# Fitting a nanobody to an anti-sigma factor antagonist

A glycine at the end of a helix, with no side chain to shield its backbone, marks the site on this target, an anti-sigma factor antagonist from Pseudomonadota.

Target sequence: MNALSIGQTRAGNVCIVTLTGRIDSTSASDVMAELTRLISSGEKSILVDLGAVLYLTSAAFRALLVATNEAERRAAKLALCNLAGHVRELFEMGGLLDVFAIHNSRDEALKQLAGPHA

Starting nanobody (VHH): QVQLQESGGGLVQPGGSLRLSCAASGFTYDDYLSSWVRQAPGEGREWVSSIFSIGGMTYYADSVKGRFTIARDNVKNTLYLLMDSLKSDDTAVYYCARFDLIPGEPYKKYWGQGTQVTVSS

Here is the predicted structure of the unmutated complex.
């Protein structure tokens, strides 16, 4: 079981948060704190890359939902990308695709987040 | 054996209300996501609402927000969907679904048999 790693990079005005490993109850609070911090610091475009996430618990989904709601409150954009495998299946069947802005790839997400006319 | 069993469907007039129930038996895992999903004739399945077992956070499809309420009775081990202000577009078979969120395994999925809701004048 891989411990969670949180990476941060930037592409233009988009802050890219890369999550790697497993997001359980302990590490979910770290994810929530980091995303909330970025939104509170004034980031207006945040992309969460889930391509290296092995699995999520309910706490992980809650952290992503809280961050999405906070972004909405601050008129910031928060999107997810690179859902794969059983994680994508859960998002589809659990109705989570309707709750999040989700893109198939990082490149597609960057177009949507950086382009005010997209 | 594990089982999800829906009930409470029926014929109702537009503007009316119904409460759907989904009784769960035989389950032993406590971190799961429960969903209501509906399917109208000739349509694909449409997600309606979900609730997490831990923390109790709920969320809804835009088409039902403000009209439907998902709730869970932990004593009866029963999931509910309270449907108000029903419209003809709500006519469908309603299924309850459960996804056990077991770390390090593919998520286990369970479905009920469905209950028919018909909204017509």
């Amino acid at each position: 079981m891989n411990a969670l790693s949180i990476g941060q990079t930037r592409a233009g005005n988009v802050c890219i948060v890369t999550l790697t490993g497993r997001i359980d109850s302990t590490s979910a609070s770290d994810v929530m704190a980091e995303l909330t911090r970025l939104i509170s610091s004034g980031e207006k475009s945040i992309l969460v890359d889930l391509g290296a996430v092995l699995y999520l618990t309910s706490a992980a989904f809650r952290a992503l939902l809280v961050a999405t709601n906070e972004a909405e409150r601050r008129a910031a954009k928060l999107a997810l990308c690179n859902l794969a495998g059983h994680v994508r299946e859960l998002f589809e069947m659990g109705g989570l695709l309707d709750v999040f802005a989700i893109h198939n790839s990082r490149d597609e997400a960057l177009k949507q987040l950086a382009g005010p006319h997209a | 054996q594990v089982q999800l069993q829906e009930s409470g469907g029926g014929l109702v007039q537009p503007g009316g209300s119904l409460r759907l129930s989904c009784a769960a038996s035989g389950f032993t895992y406590d971190d799961y996501l429960s969903s209501w999903v509906r399917q109208a004739p000739g349509e694909g399945r449409e997600w309606v609402s979900s609730i997490f077992s831990i923390g109790g956070m709920t969320y809804y499809a835009d088409s039902v927000k403000g009209r439907f309420t998902i709730a869970r009775d932990n004593v009866k081990n029963t999931l509910y969907l309270l449907m108000d202000s029903l419209k003809s577009d709500d006519t469908a078979v309603y299924y309850c679904a459960r996804f056990d969120l077991i770390p390090g395994e593919p998520y286990k999925k369970y479905w009920g048999q469905g209950t028919q809701v018909t909204v017509s004048s």

Numbering runs sequentially along each chain, not by an antibody scheme. All structures and changes in binding are computed, not measured.

That glycine is target G94, whose backbone initially hydrogen-bonds to binder W47, S50 and Y59. Each trial edits the incumbent, the best binder so far, in its binding loops, CDR1 to CDR3.

## Trial 1

Problem: What happens with L33→S, I54→T, Y59→I and Y107→W, spread across all three loops?

Solution: The set is predicted to be very harmful. Binder Y59 and Y107 hydrogen-bond to the backbones of target G94 and L56, respectively, while binder L33 and I54 only graze the surface. Isoleucine cannot replace a tyrosine hydroxyl, but the variant has no reliable placement, so the cause stays open.

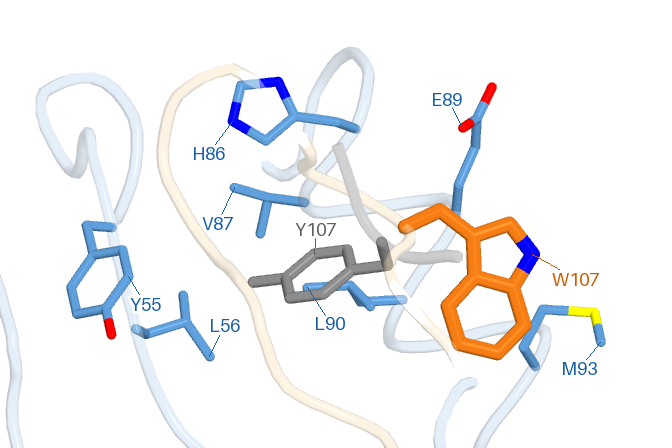
Y107→W, with the old side chain gray and the new orange, near target L56, H86 and L90 in blue. Each close-up shows one of several predicted models, with close polar atoms joined by dashes; the text follows the consensus of the predictions, so the two can differ.

## Trial 2

Problem: How does Y107→V fare alone in CDR3?

Solution: It is predicted to be harmless but no gain, so the incumbent stays. Valine gives up the hydrogen bond to target L56 and still lies against H86 and L90, suggesting that the bond adds little here.

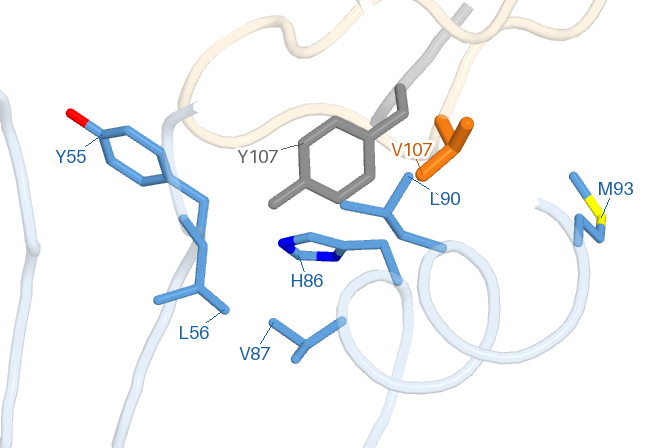
Y107→V beside target L56, H86 and L90.

## Trial 3

Problem: What about pairing L101→Q with Y107→W in CDR3?

Solution: The predicted effect is neutral, and neither edit is kept. Binder residue 101 leaves target S58 and L90 for Y55 and T57, its new amide hydrogen-bonding to Y55. Tryptophan preserves the backbone bond to target L56 and spreads over T57, S58, F61 and L90. These contacts may simply replace those lost.

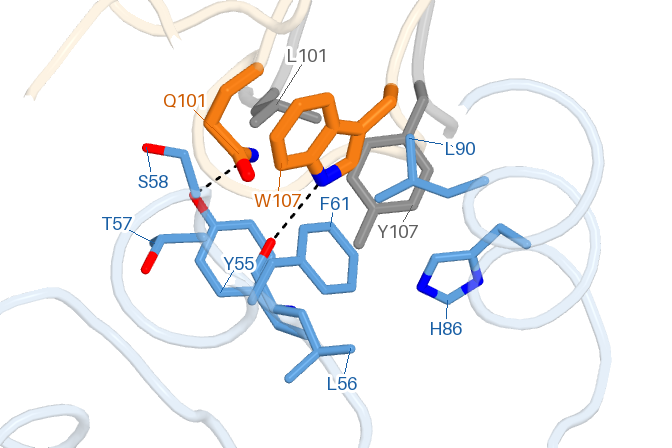
L101→Q and Y107→W among target Y55, T57, F61 and L90.

## Trial 4

Problem: What follows from Y29→S in CDR1 with L101→F, E105→S and K109→Y in CDR3?

Solution: Together they are predicted to be helpful, and all four enter the incumbent. Binder F101 adds target T57 and F61 to the leucine's contacts. Binder Y109 trades lysine's salt bridge with target E89 for packing and a backbone hydrogen bond at M93. The serines make little or no contact. The new rings plausibly cover nonpolar surface better, though no edit is isolated.

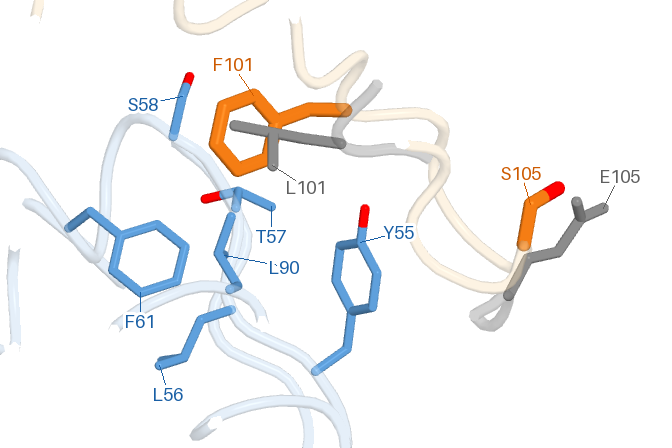
L101→F and E105→S near target Y55, T57, F61 and L90.

## Trial 5

Problem: Does adding a hydroxyl in CDR2, through F52→Y, matter?

Solution: The edit is predicted to be helpful and is carried forward. The ring leaves target S58 but stays against F61, R62 and L65. The binder resettles: its L33 reaches target F61, its S35 bonds to the backbone of target M93, and its Y59 releases target G94. The benefit may come from this repositioning, since the hydroxyl shows no bond to the target.

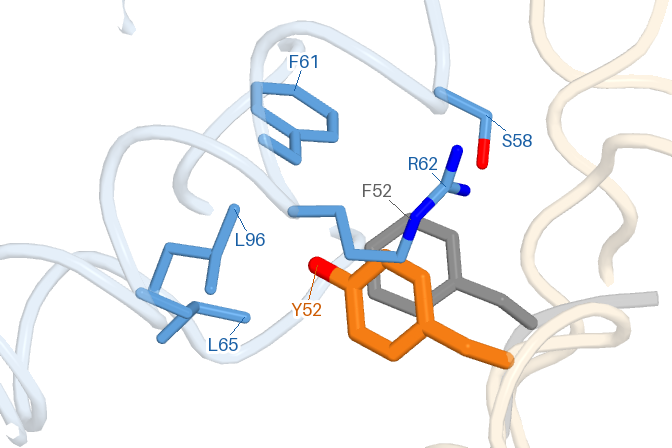
F52→Y against target F61, R62 and L65.

## Trial 6

Problem: What does Y59→T do in CDR2?

Solution: This edit is predicted to be harmful. The tyrosine rests on target L65, whereas threonine makes no lasting contact, probably because it is too short.

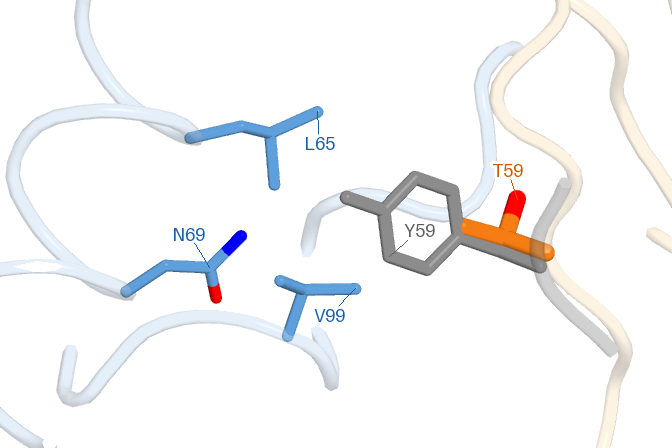
Y59→T near target L65, N69 and V99.

## Trial 7

Problem: How does F99→I, a branched chain in place of a CDR3 ring, compare?

Solution: A harmful effect is predicted. Phenylalanine spans target L56, T57, S58, F61 and L90; isoleucine retains only F61. The binder moves, and its D31 loses a hydrogen bond to target S58. A broad, flat ring seems to suit this patch.

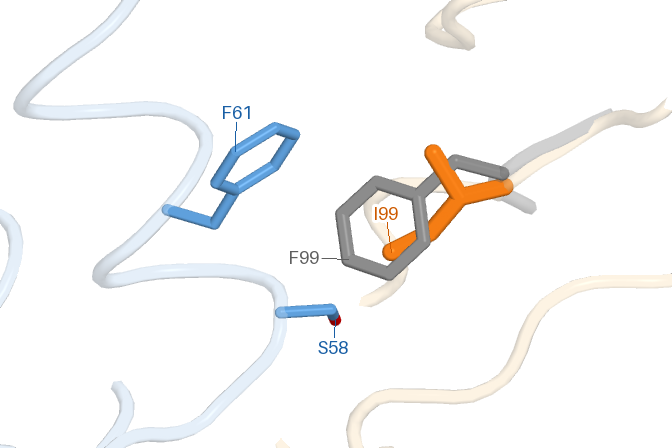
F99→I near target S58 and F61, with the old binder overlaid on the new pose.

## Trial 8

Problem: What comes of Y52→M in CDR2 with Y109→K in CDR3?

Solution: The pair is predicted to be very harmful. Methionine holds target F61 and R62 but misses L65. Lysine regains the salt bridge to target E89, giving up the tyrosine's backbone bonds, by now to target L90 and G94. Either edit could drive the accompanying change of pose.

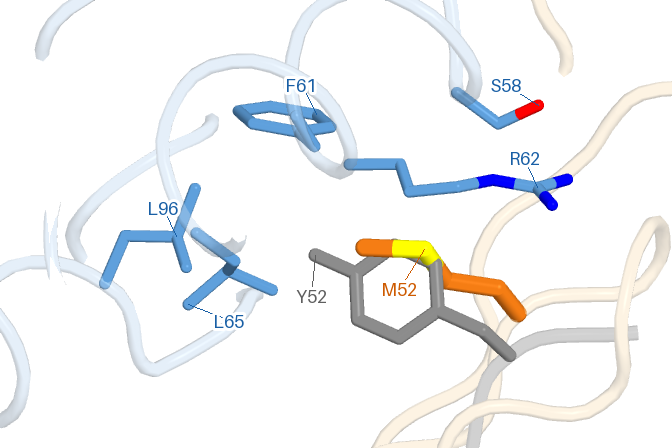
Y52→M beside target F61, R62 and L65.

## Trial 9

Problem: How do Y32→R, Y52→V, I54→A and Y107→F act together?

Solution: They are predicted to be severely harmful, leaving the binder's position uncertain. In the incumbent, binder Y52 and I54 both meet target R62, Y107 lies along target Y55, T57 and S58, and binder Y32 skims the surface. Shrinking two CDR2 side chains may remove support, but the effects cannot be separated.

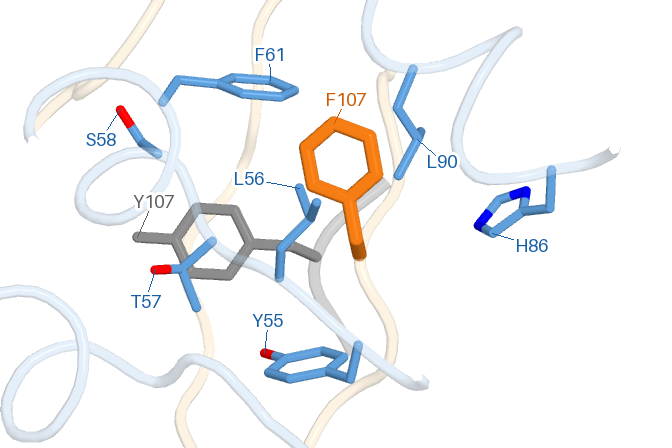
Y107→F near target Y55, T57 and S58, with the variant overlaid on the earlier pose.

## Trial 10

Problem: What about S50→R and Y59→S in CDR2, plus F99→I and Y107→L in CDR3?

Solution: The prediction is strongly harmful, with no dependable complex. Three contacting rings disappear, including two whose replacement is unfavorable in trials 6 and 7. Arginine may also be too bulky where binder S50 bonds to the backbone of target G94.

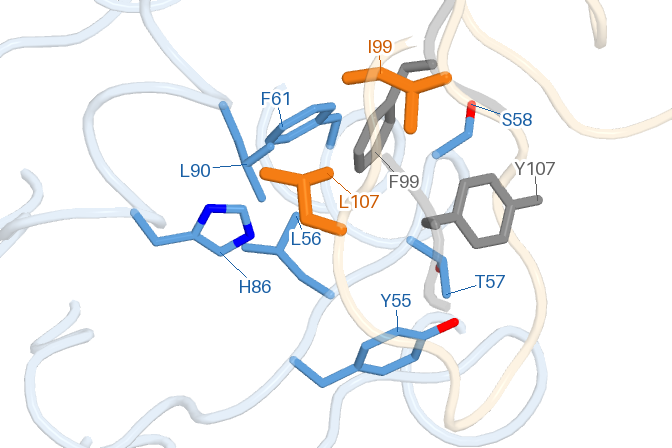
F99→I and Y107→L near target Y55, F61 and L90, with the variant overlaid on the earlier pose.

## Trial 11

Problem: What if that CDR2 serine turns nonpolar, through S50→L?

Solution: The swap is predicted to be harmless, without displacing the incumbent. Leucine loses the bond to target G94 but meets L96, while binder S35 switches its backbone partner from target M93 to G94. These changes appear to cancel.

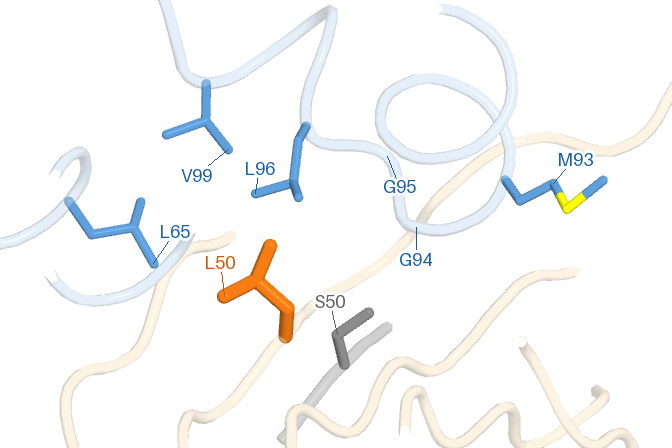
S50→L beside target M93, G94 and L96.

## Trial 12

Problem: How does the binder respond to L33→G in CDR1?

Solution: This is predicted to be very harmful. Leucine leans on target F61, and without it no trustworthy placement emerges. Glycine may leave a cavity or loosen the loop; the lost contact alone hardly explains so large an effect.

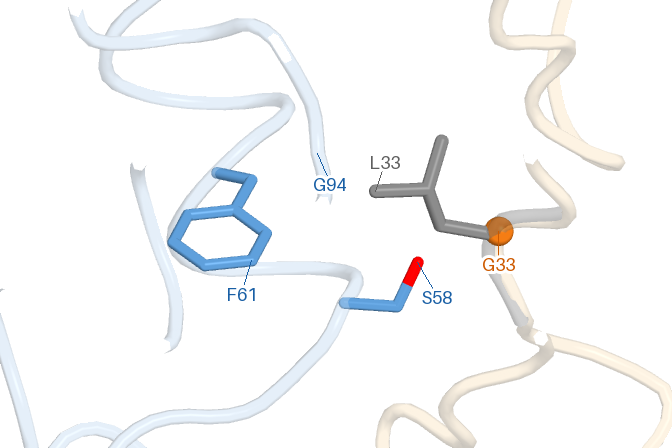
L33→G near target S58, F61 and G94, with the variant overlaid on the earlier pose.

## Trial 13

Problem: What results from Y52→F in CDR2 with Y107→P in CDR3?

Solution: The pair is predicted to be very helpful and becomes part of the incumbent. Binder F52 keeps target F61, R62 and L65. Proline stays against target Y55 and T57, though the backbone hydrogen bond to Y55 goes. Elsewhere, binder M57 gains target L65 and V66, and binder Y59 bonds to target G94 again. Proline may stiffen CDR3 in a useful shape, but neither edit is tested alone here.

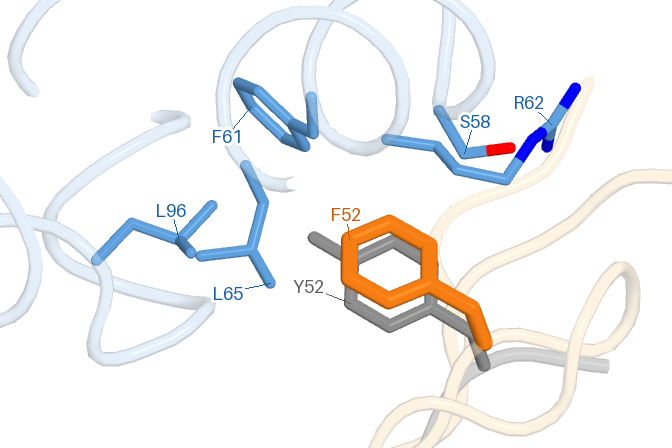
Y52→F against target F61, R62 and L65.

## Trial 14

Problem: Where do D31→Y, F52→Y, Y59→A and F101→M lead?

Solution: A very harmful result is predicted. Binder D31 hydrogen-bonds to target S58 and pairs with the positive R62; tyrosine does neither. Alanine abandons target G94, G95, L96 and V99, and binder Y52 retains only target R62. Binder M101 gains target S58 and F61 in the altered pose, apparently too little to compensate.

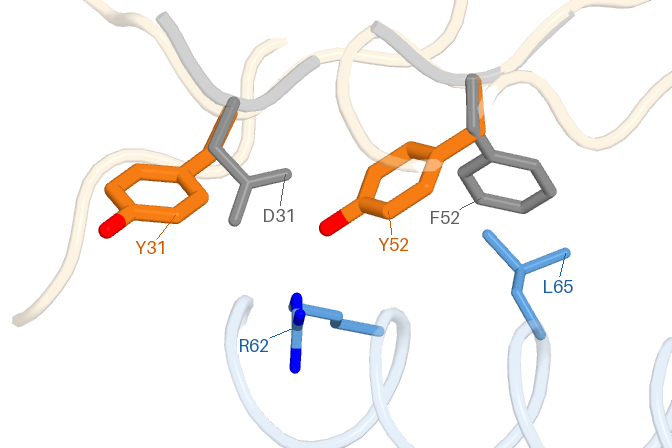
D31→Y and F52→Y near target R62 and L65, with the old binder overlaid on the new pose.

## Trial 15

Problem: What do two positive charges in CDR3, S105→R and Y109→K, bring?

Solution: They are predicted to be strongly harmful. Arginine, replacing an unengaged serine, only brushes target Y55. Lysine pairs with target E89 but loses the backbone bonds to L90 and G94. As the binder moves, its D31 also loses the salt bridge with target R62.

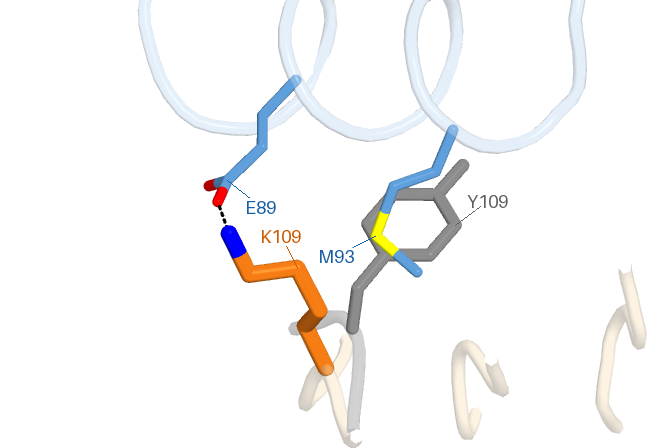
Y109→K beside target E89 and M93, with the old binder overlaid on the new pose.

## Trial 16

Problem: How does a larger CDR2 ring, F52→W, fare?

Solution: Tryptophan is predicted to be very harmful. It meets target S58 and F61, leaving R62 and L65, and binder D31 and Y32 lose their backbone bonds to target S58. The extra bulk probably pushes the binder out of register.

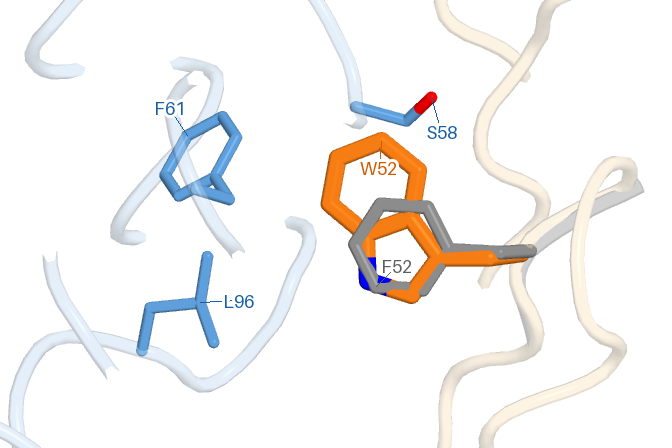
F52→W near target S58, F61 and L96, with the old binder overlaid on the new pose.

## Trial 17

Problem: What does Y109→K do by itself?

Solution: Alone, it is predicted to be very harmful, which could account for much of trials 8 and 15. The salt bridge to target E89 replaces contacts with L90, M93 and G94, and the displaced binder again loses CDR1 bonds to target S58 and R62. A charge pair seems a poor substitute for a ring that both packs and hydrogen-bonds.

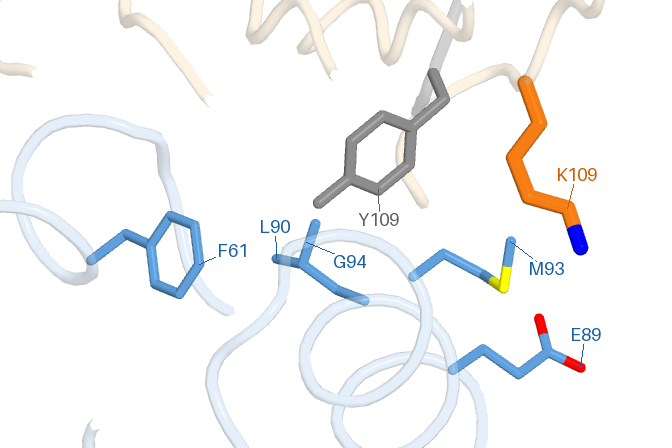
Y109→K among target E89, L90, M93 and G94.

## What this target wants

The best design comes from trial 13 and is predicted to bind far better than the start. It carries Y29→S, L101→F, E105→S, Y107→P and K109→Y.

Final sequence: QVQLQESGGGLVQPGGSLRLSCAASGFTSDDYLSSWVRQAPGEGREWVSSIFSIGGMTYYADSVKGRFTIARDNVKNTLYLLMDSLKSDDTAVYYCARFDFIPGSPPKYYWGQGTQVTVSS

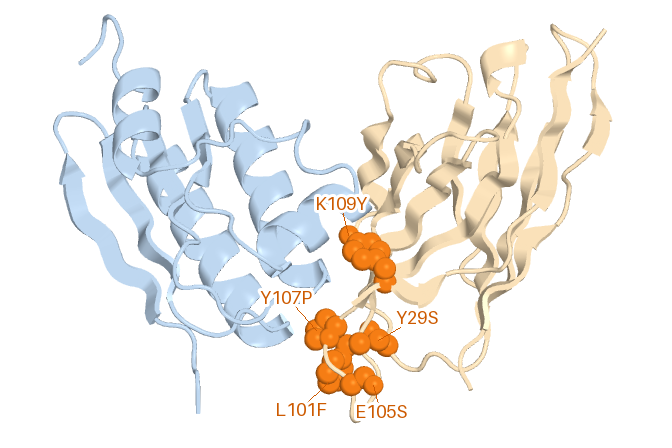
The final complex, with the target pale blue, the binder pale orange and side chains that differ from the start as orange spheres.

The predictions favor aromatic rings over the target's nonpolar surface, with hydrogen bonds converging on the backbone of target G94 from binder W47, S50, Y59 and Y109. They prefer tyrosine to lysine at binder position 109 and to threonine at 59, while position 50 tolerates leucine.

Around target F61, they favor binder F99 and a single ring, phenylalanine or tyrosine, at position 52. Binder D31 supplies a negative charge for target R62, though it is never edited alone. Binder position 107 appears not to need an aromatic ring, and holds proline in the best design.

The clearest binder choices to avoid, by these predictions, are glycine at 33, tryptophan at 52 and lysine at 109, followed by threonine at 59 and isoleucine at 99.